The target is the putative NaeI very short patch repair endonuclease from Actinomycetes.

Target sequence: MRGQARQDTAPEMALRRLLHARGKRYRVGWPVPGLARRKLDIAFTRIRVGVNVHGCFWHGCPIHATWPAANATWWRQKIEANKARDKATRAHLEDVGWTLVEVWEHEVPEDALARVLAALETASRT

Starting antibody Fv, numbered sequentially along each chain: VH: EVKLEESGGGLVQPGGSMKLSCVASGFDFDDFILNWVRQSPEKGLEWVAEIWRHDDRVVTYYAESVKGRFTISSDKSKRSVYLQMNNLRAEDTGIYFCSLILGGFMYWGQGTLVTVSS VL: QAVVTQESALTTSPGETVTLTCRSSTGAITEYLLLNWVQEKPDHLFTGLIGGITNRMPGVPARFSGSLIGDKAALTITGAQTDDEAIYFCALLGSSHWVFGGGTKLTVL

Predicted structure:
């Protein structure tokens, strides 16, 4: 697997490319309905499906989360705030009838794609 | 209807340069994925490079065998995608196709022959 | 890096049903992968047949169909015709680039 372009290491961009190749049309950086300061990385607005891609460090991945030894209390507080924000966004989207797919940057892009496509199929049946 | 037409192939000496063109129509030139793929007897079909145009961004990818020597680009006003090939080697000999990915399908041009020989 | 493997050659007769297969070294081919079937005829005429494992491109005859059989992708030609004699490639989109199989030469006698 030998892609050498500058952006082929970005988790969000890899997922977006796979979606595009399958003919899926989406919005990027879409405001979360009712939470003006929050955004969905990828949004299928007609069928109300959103996708957020989380970096393992900043969002406290259960497998890969580590903090720098220096200023460890500050780093933990920052990461816990992000996790709380993620939880609040998830709950809010459910309340307003959106499906949210959350993807970690460490996930194989093809596995993340499968979860997104399944969500799109389910949302389209309603 | 998608139409793809490659041109620019021919005979070139090792170490030389060549620019291939793919004139393309029938799809949104602000939003596409297009690949160069080459065919040779020794290696069969081999992916060479990709250009992905989405929003205001252009993303390019290259096979390791051509990285640093080949550059893929596009010109919207001419509805064209290019492959600039520098420092050509004998193993770059083959038929070069542009291939469009649209709606999950692959569309192909007719190819242009590149021969690298002294 | 994935290696995509196909039968090197198959022979069939007009009117028969023939199935070509495509396997990935990285695991089972699932319905969510973008895997395409492409036909090559003389002189280097490439035509897309199937996209996304099962979706027939517009204009492709109904005798061509794509499916999953176990952990492989399959191209089935139901009622093969003499002009179906060609080389058939599968192409799998990975996270960074396309990977092509070696192609299956189909002979129709």
């Amino acid at each position: 697997m030998r892609g050498q372009a500058r952006q082929d290491t970005a988790p969000e961009m890899a997922l977006r490319r796979l979606l595009h190749a399958r003919g899926k049309r989406y919005r990027v950086g879409w405001p979360v309905p009712g939470l003006a300061r929050r955004k969905l990385d990828i949004a299928f607005t007609r069928i109300r499906v959103g996708v957020n891609v989380h970096g393992c460090f900043w969002h406290g991945c259960p497998i890969h989360a580590t903090w720098p030894a220096a200023n460890a209390t500050w780093w933990r507080q920052k990461i816990e705030a992000n996790k709380a924000r993620d939880k609040a966004t998830r709950a809010h989207l459910e309340d307003v009838g959106w499906t949210l797919v959350e993807v970690w940057e460490h996930e194989v892009p093809e596995d993340a794609l499968a979860r997104v496509l399944a969500a799109l199929e389910t949302a389209s049946r309603t | 209807e998608v139409k793809l037409e490659e041109s620019g192939g021919g005979l070139v000496q090792p170490g030389g340069s060549m620019k291939l063109s793919c004139v393309a129509s029938g799809f949104d030139f602000d939003d596409f994925i297009l690949n160069w793929v080459r065919q040779s007897p020794e290696k069969g079909l081999e992916w060479v490079a990709e250009i992905w145009r989405h929003d205001d961004r252009v993303v390019t990818y290259y096979a390791e065998s051509v990285k640093g020597r080949f550059t893929i680009s596009s010109d919207k006003s001419k509805r064209s995608v290019y492959l600039q090939m520098n420092n050509l080697r004998a193993e770059d000999t083959g038929i070069y196709f542009c291939s469009l990915i649209l709606g999950g399908f692959m569309y192909w041009g007719q190819g242009t022959l590149v021969t690298v020989s002294s | 890096q994935a290696v995509v493997t196909q039968e090197s050659a198959l022979t069939t007769s007009p009117g028969e049903t023939v199935t070509l297969t495509c396997r990935s070294s990285t695991g089972a081919i699932t319905e969510y992968l973008l895997l395409n079937w492409v036909q090559e005829k003389p002189d280097h005429l490439f035509t897309g047949l199937i996209g996304g494992i099962t979706n027939r491109m517009p204009g492709v005859p109904a005798r061509f169909s794509g499916s999953l059989i176990g952990d492989k992708a399959a191209l089935t030609i139901t009622g093969a015709q003499t002009d179906d004699e060609a080389i058939y490639f599968c192409a799998l989109l990975g996270s960074s680039h396309w990977v092509f199989g070696g192609g299956t030469k189909l002979t129709v006698l």

All structures and outcomes here are computed, not measured by experiment.

## Variant 1

Heavy-chain W52F with light-chain L34I greatly strengthens predicted binding. In CDR-H2, Phe52 gives up tryptophan's hydrogen bond to target His20 but still lies against target Met13, Arg16, Arg17 and His20. In CDR-L1, Ile34 keeps target Ala21 and Arg22 and also reaches Leu18 and Leu113. Better nonpolar packing may outweigh the lost bond, though neither swap is tested alone. This variant becomes the template.

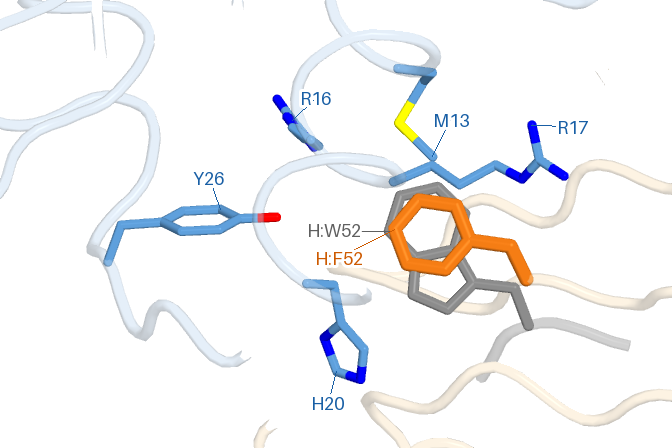
Heavy-chain W52F with target Met13, Arg16, Arg17, His20 and Tyr26; close-ups show the old side chain gray, the new one orange and target residues blue. Throughout, dashed lines are the polar contacts of just the one model drawn; the text follows the consensus of the predictions, so the two can differ.

## Variant 2

Carrying light-chain Y32M and L33E, the binder is predicted to fall far short of the template. No reliable pose emerges. In the template, Tyr32 covers target Ala114, Leu117 and Ala118, while the Leu33 backbone hydrogen-bonds to target Arg22. Losing the ring or adding a charge could each unsettle CDR-L1.

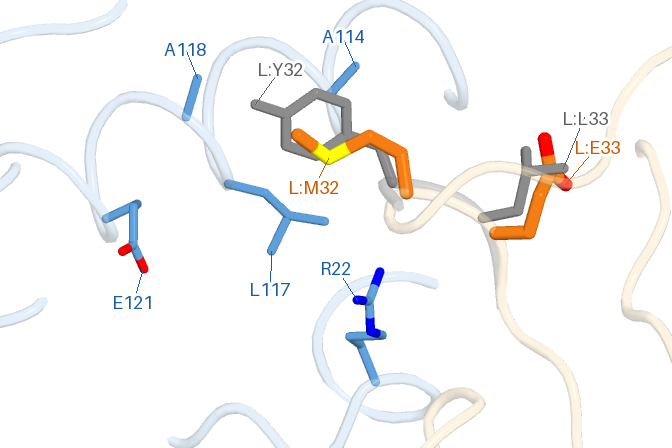
Light-chain Y32M and L33E with target Arg22, Ala114, Leu117, Ala118 and Glu121.

## Variant 3

With heavy-chain F52M, G103L and G104H, modelled binding is severely impaired. Met52 retains target Met13 and Arg17 but loses Arg16 and His20. In CDR-H3, Leu103 only grazes the target, while His104 meets target Arg22 and forms a backbone hydrogen bond with Ala21. The pose shifts, perhaps because the ring is gone or the former glycine sites are crowded, and new salt bridges to target Arg25 do not compensate.

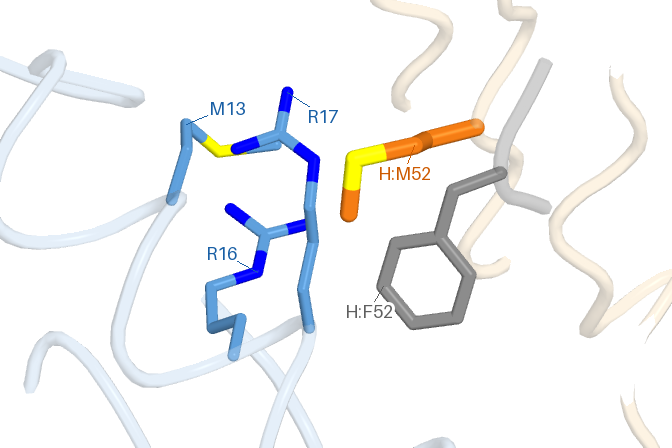
Heavy-chain F52M with target Met13, Arg16 and Arg17, the old binder laid onto the new pose.

## Variant 4

Applied to the template, heavy-chain D55T with light-chain Y32W and I34F disfavors predicted binding. Thr55 all but loses target Val28. Trp32 gains a backbone hydrogen bond to target Arg22 but leaves Ala118, and Phe34 no longer reaches target Leu18 or Leu113. The larger rings seem to fit this nonpolar surface less well.

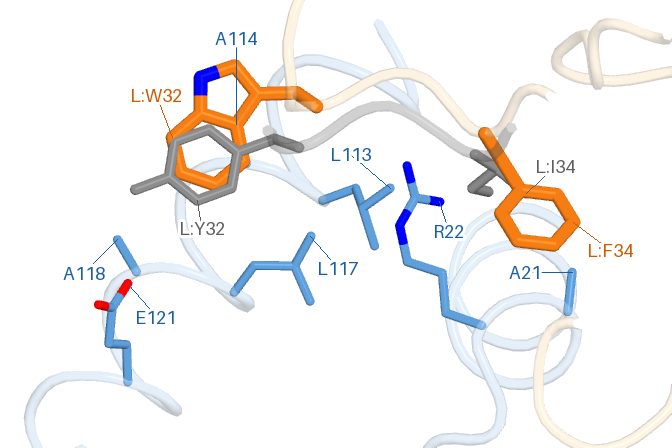
Light-chain Y32W and I34F with target Ala21, Arg22, Leu113, Ala114, Leu117, Ala118 and Glu121.

## Variant 5

The swaps are heavy-chain I33E and G104N plus light-chain G52W, and the prediction is much weaker binding. The model finds no dependable pose. Ile33 of CDR-H1 had rested on target His20 and Ala21, where a carboxylate may be costly to bury. Both glycines sit at the edge of contact with target Arg22 and may lack room for side chains.

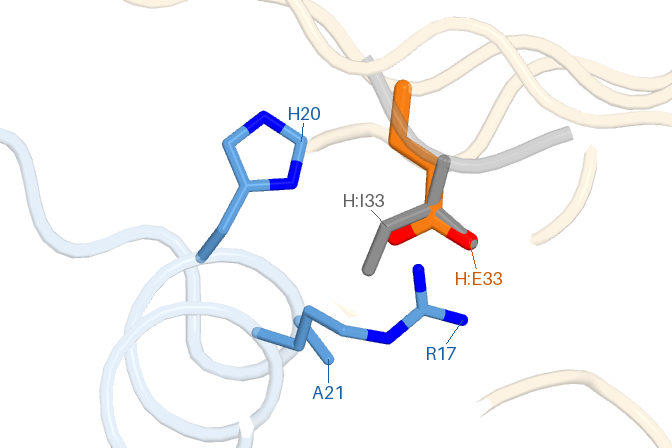
Heavy-chain I33E with target Arg17, His20 and Ala21.

## Variant 6

If heavy-chain I33V and R57S are applied, binding is expected to drop sharply. The shorter Val33 holds target His20 but loses Ala21. In CDR-H2, Ser57 still touches target Met13 and removes a positive charge near target Arg16. That relief should help, so reduced side-chain reach is a plausible cost, although the contact changes look small for such a drop.

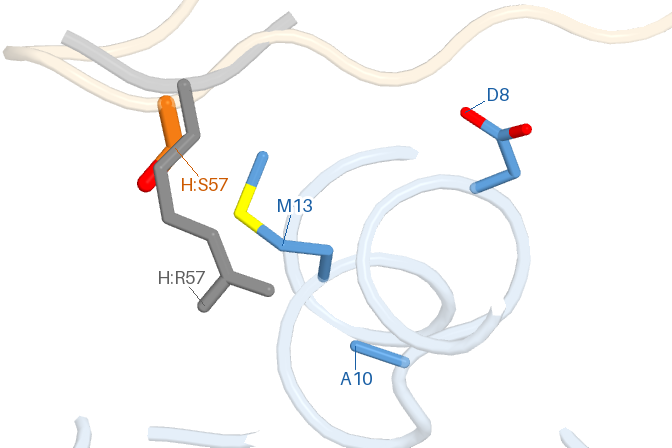
Heavy-chain R57S with target Asp8, Ala10 and Met13.

## Variant 7

Heavy-chain D31S, E50W and V59N greatly weaken predicted binding, leaving no trustworthy pose. In the template, Asp31 only brushes target His20, Val59 lies on target Met13, and Glu50 of CDR-H2 forms a salt bridge with target Arg17. Replacing that acid with a bulky neutral ring is the likeliest cause.

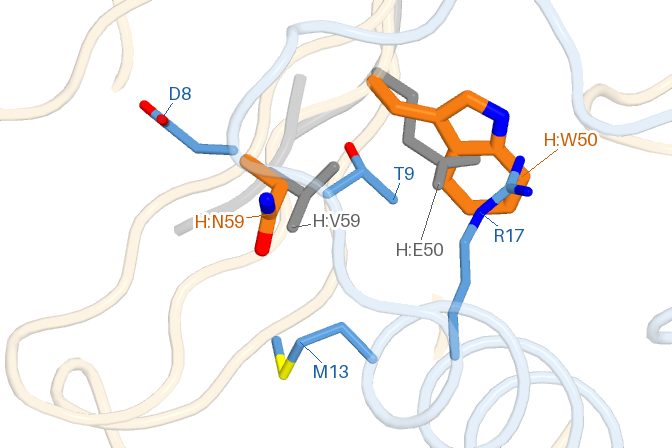
Heavy-chain V59N and E50W with target Asp8, Thr9, Met13 and Arg17, the variant laid onto the earlier design's pose.

## Variant 8

This binder carries heavy-chain F52W with light-chain L33E and S96E, and it underperforms the template by a wide computed margin. Its pose is unresolved. Trp52 is compatible with docking in the starting design, so suspicion falls on the glutamates. They replace residues whose backbones hydrogen-bond to target Arg22 and Arg17, and L33E also appears in variant 2. A nearby arginine apparently does not ensure that an acid fits.

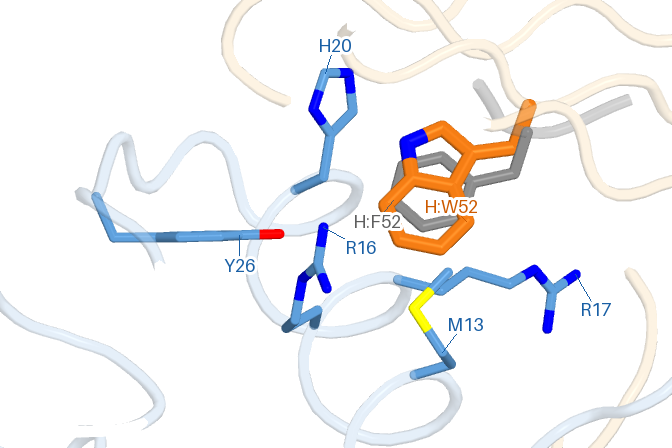
Heavy-chain F52W with target Met13, Arg16, Arg17, His20 and Tyr26.

## Variant 9

Carrying heavy-chain E50H and D55N, the binder is heavily impaired in predicted binding and cannot be placed with confidence. Both swaps remove an acid: Glu50 had paired with target Arg17, and Asp55 had touched target Val28. Together with variant 7, this suggests that the Arg17 salt bridge anchors the complex, though Glu50 is never changed alone.

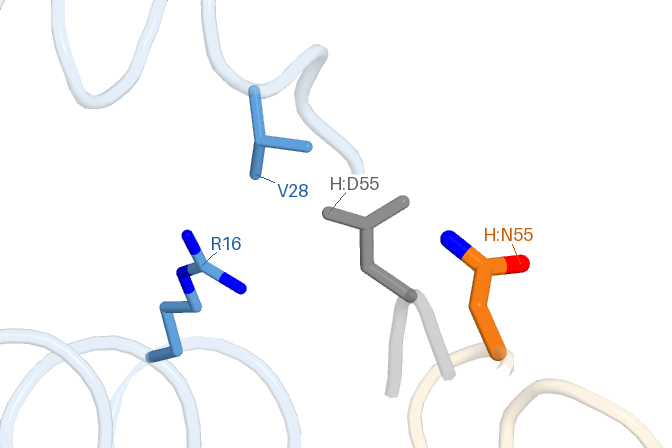
Heavy-chain D55N with target Arg16 and Val28, the variant laid onto the earlier design's pose.

## Variant 10

Heavy-chain F52Y with light-chain L33I and S96L disfavors modelled binding. Tyr52 hydrogen-bonds to target Tyr26 but comes off His20, while neighboring heavy-chain His54 and Asp55 lose their packing on target Tyr26 and Val28. The hydroxyl may displace CDR-H2. On the light chain, Ile33 loses the backbone bond to target Arg22, whereas Leu96 keeps the one to Arg17.

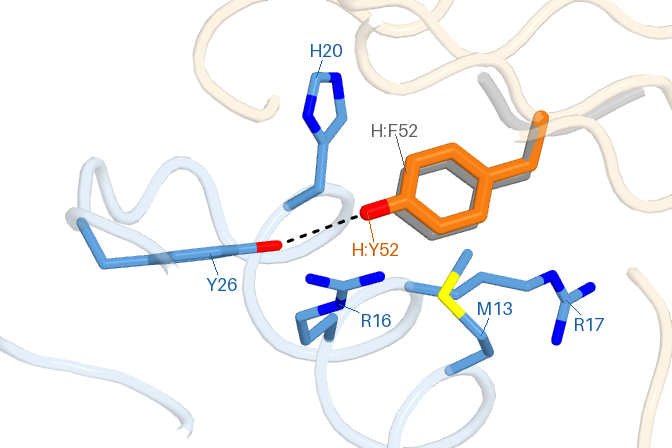
Heavy-chain F52Y with target Met13, Arg16, Arg17, His20 and Tyr26.

## Variant 11

For heavy-chain D55E and V59Q with light-chain E31W, the call is essentially unchanged predicted binding. Glu55 and Gln59 preserve the contacts with target Val28 and Met13. Trp31 removes a negative charge near target Glu121 and covers Leu117 and Ala118, but light-chain Tyr32 loses those same residues and Ile34 loses target Leu113. Gains and losses appear to cancel, and the template stays.

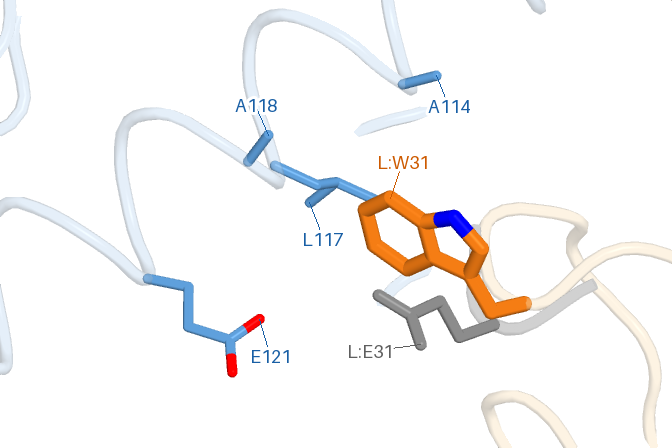
Light-chain E31W with target Ala114, Leu117, Ala118 and Glu121.

## Variant 12

If heavy-chain I33L and R57K are applied, predicted binding goes up. Leu33 keeps both target His20 and Ala21, unlike valine. Lys57 retains target Met13, reaches Asp8, and in this model avoids the close like-charge approach to Arg16. Elsewhere on the heavy chain, Glu50 and His54 settle against target Arg17 and Arg16, and the Ile101 backbone hydrogen-bonds to His20. The pair seems to seat the heavy chain more snugly, and this variant becomes the template.

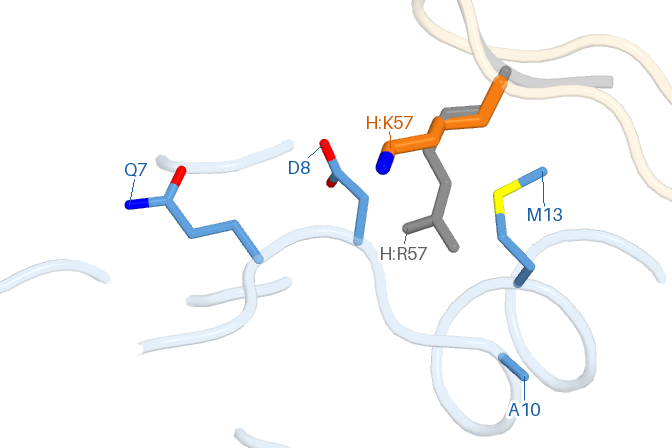
Heavy-chain R57K with target Gln7, Asp8, Ala10 and Met13.

## Variant 13

Heavy-chain L34M with light-chain G94L leaves predicted binding about the same. Heavy-chain position 34 makes no steady target contact with either side chain. In CDR-L3, Leu94 only skims target Arg17, Leu18 and Glu110, as glycine does. Light-chain Ser96 loses its backbone bond to Arg17 at no evident net cost. The template is unchanged.

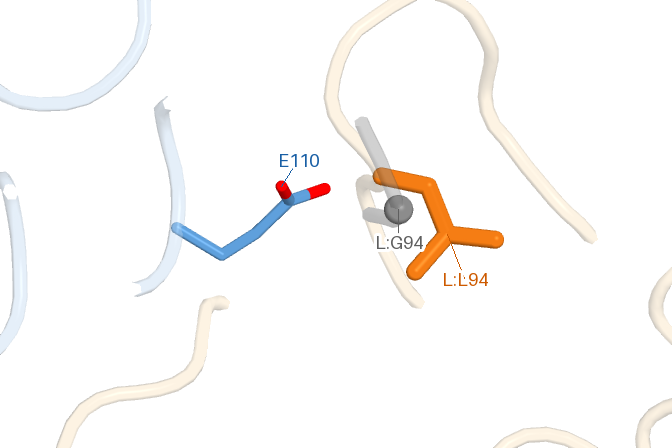
Light-chain G94L with target Glu110.

## Variant 14

Carrying light-chain L93I, G94L and S95R, the binder outperforms the template in predicted binding. Ile93 keeps the contact with target Leu18, and Leu94 remains peripheral. Arg95 loses serine's backbone bonds to target Arg17 and Glu110, while light-chain Ser96 gains one to Glu110. Arginine might offer a loose attraction to Glu110, but no salt bridge forms, and the contacts do not clearly explain the gain. All three swaps are kept.

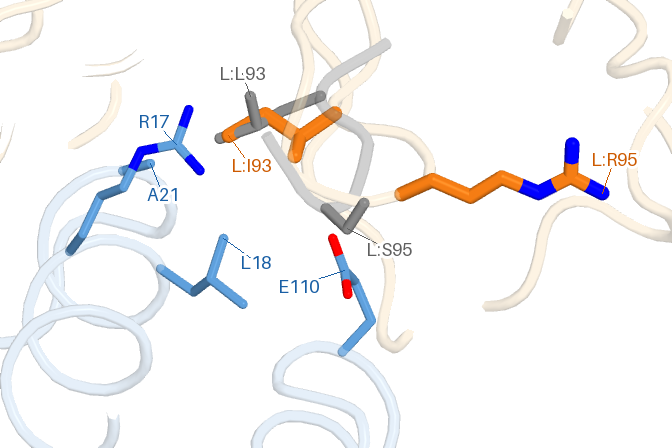
Light-chain L93I and S95R with target Arg17, Leu18, Ala21 and Glu110.

## What the predictions favor

Variant 14 is the best design overall, with a confidently modelled interface and far better predicted binding than the start. It carries heavy-chain I33L, W52F and R57K and light-chain L34I, L93I, G94L and S95R.

Final sequence: VH: EVKLEESGGGLVQPGGSMKLSCVASGFDFDDFLLNWVRQSPEKGLEWVAEIFRHDDKVVTYYAESVKGRFTISSDKSKRSVYLQMNNLRAEDTGIYFCSLILGGFMYWGQGTLVTVSS VL: QAVVTQESALTTSPGETVTLTCRSSTGAITEYLILNWVQEKPDHLFTGLIGGITNRMPGVPARFSGSLIGDKAALTITGAQTDDEAIYFCALILRSHWVFGGGTKLTVL

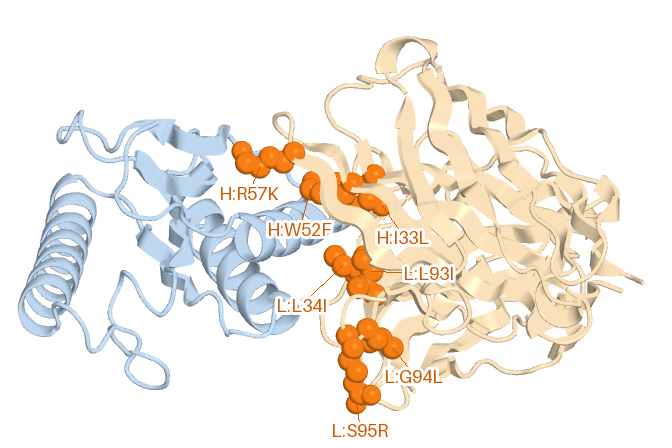
The whole final complex, target pale blue and binder pale orange, with side chains that differ from the start as orange spheres.

Most swaps come in groups, so preferences at single positions are inferences. Along the target helix from Met13 to Arg22, the predictions favor heavy-chain Glu50 paired with Arg17, phenylalanine at heavy-chain 52, and leucine at heavy-chain 33 spanning His20 and Ala21. Lysine suits heavy-chain 57 beside target Met13, although it lies near Arg16 again in the final model.

On the light chain, they favor isoleucines at 34 and 93 against target Leu18, with Ile34 also reaching Leu113, and Tyr32 over target Ala114, Leu117 and Ala118. Light-chain Glu31, Leu33 and Ser96 hold target Arg22, Arg17 and Glu110 through backbone hydrogen bonds.

The predictions argue against replacing heavy-chain Glu50, putting an acid at position 33 of either chain, shortening heavy-chain 33 and 57 together, or enlarging heavy-chain Gly104. Larger rings at light-chain 32 and 34 also fare poorly, and a new hydrogen bond seems a poor trade when it costs close packing.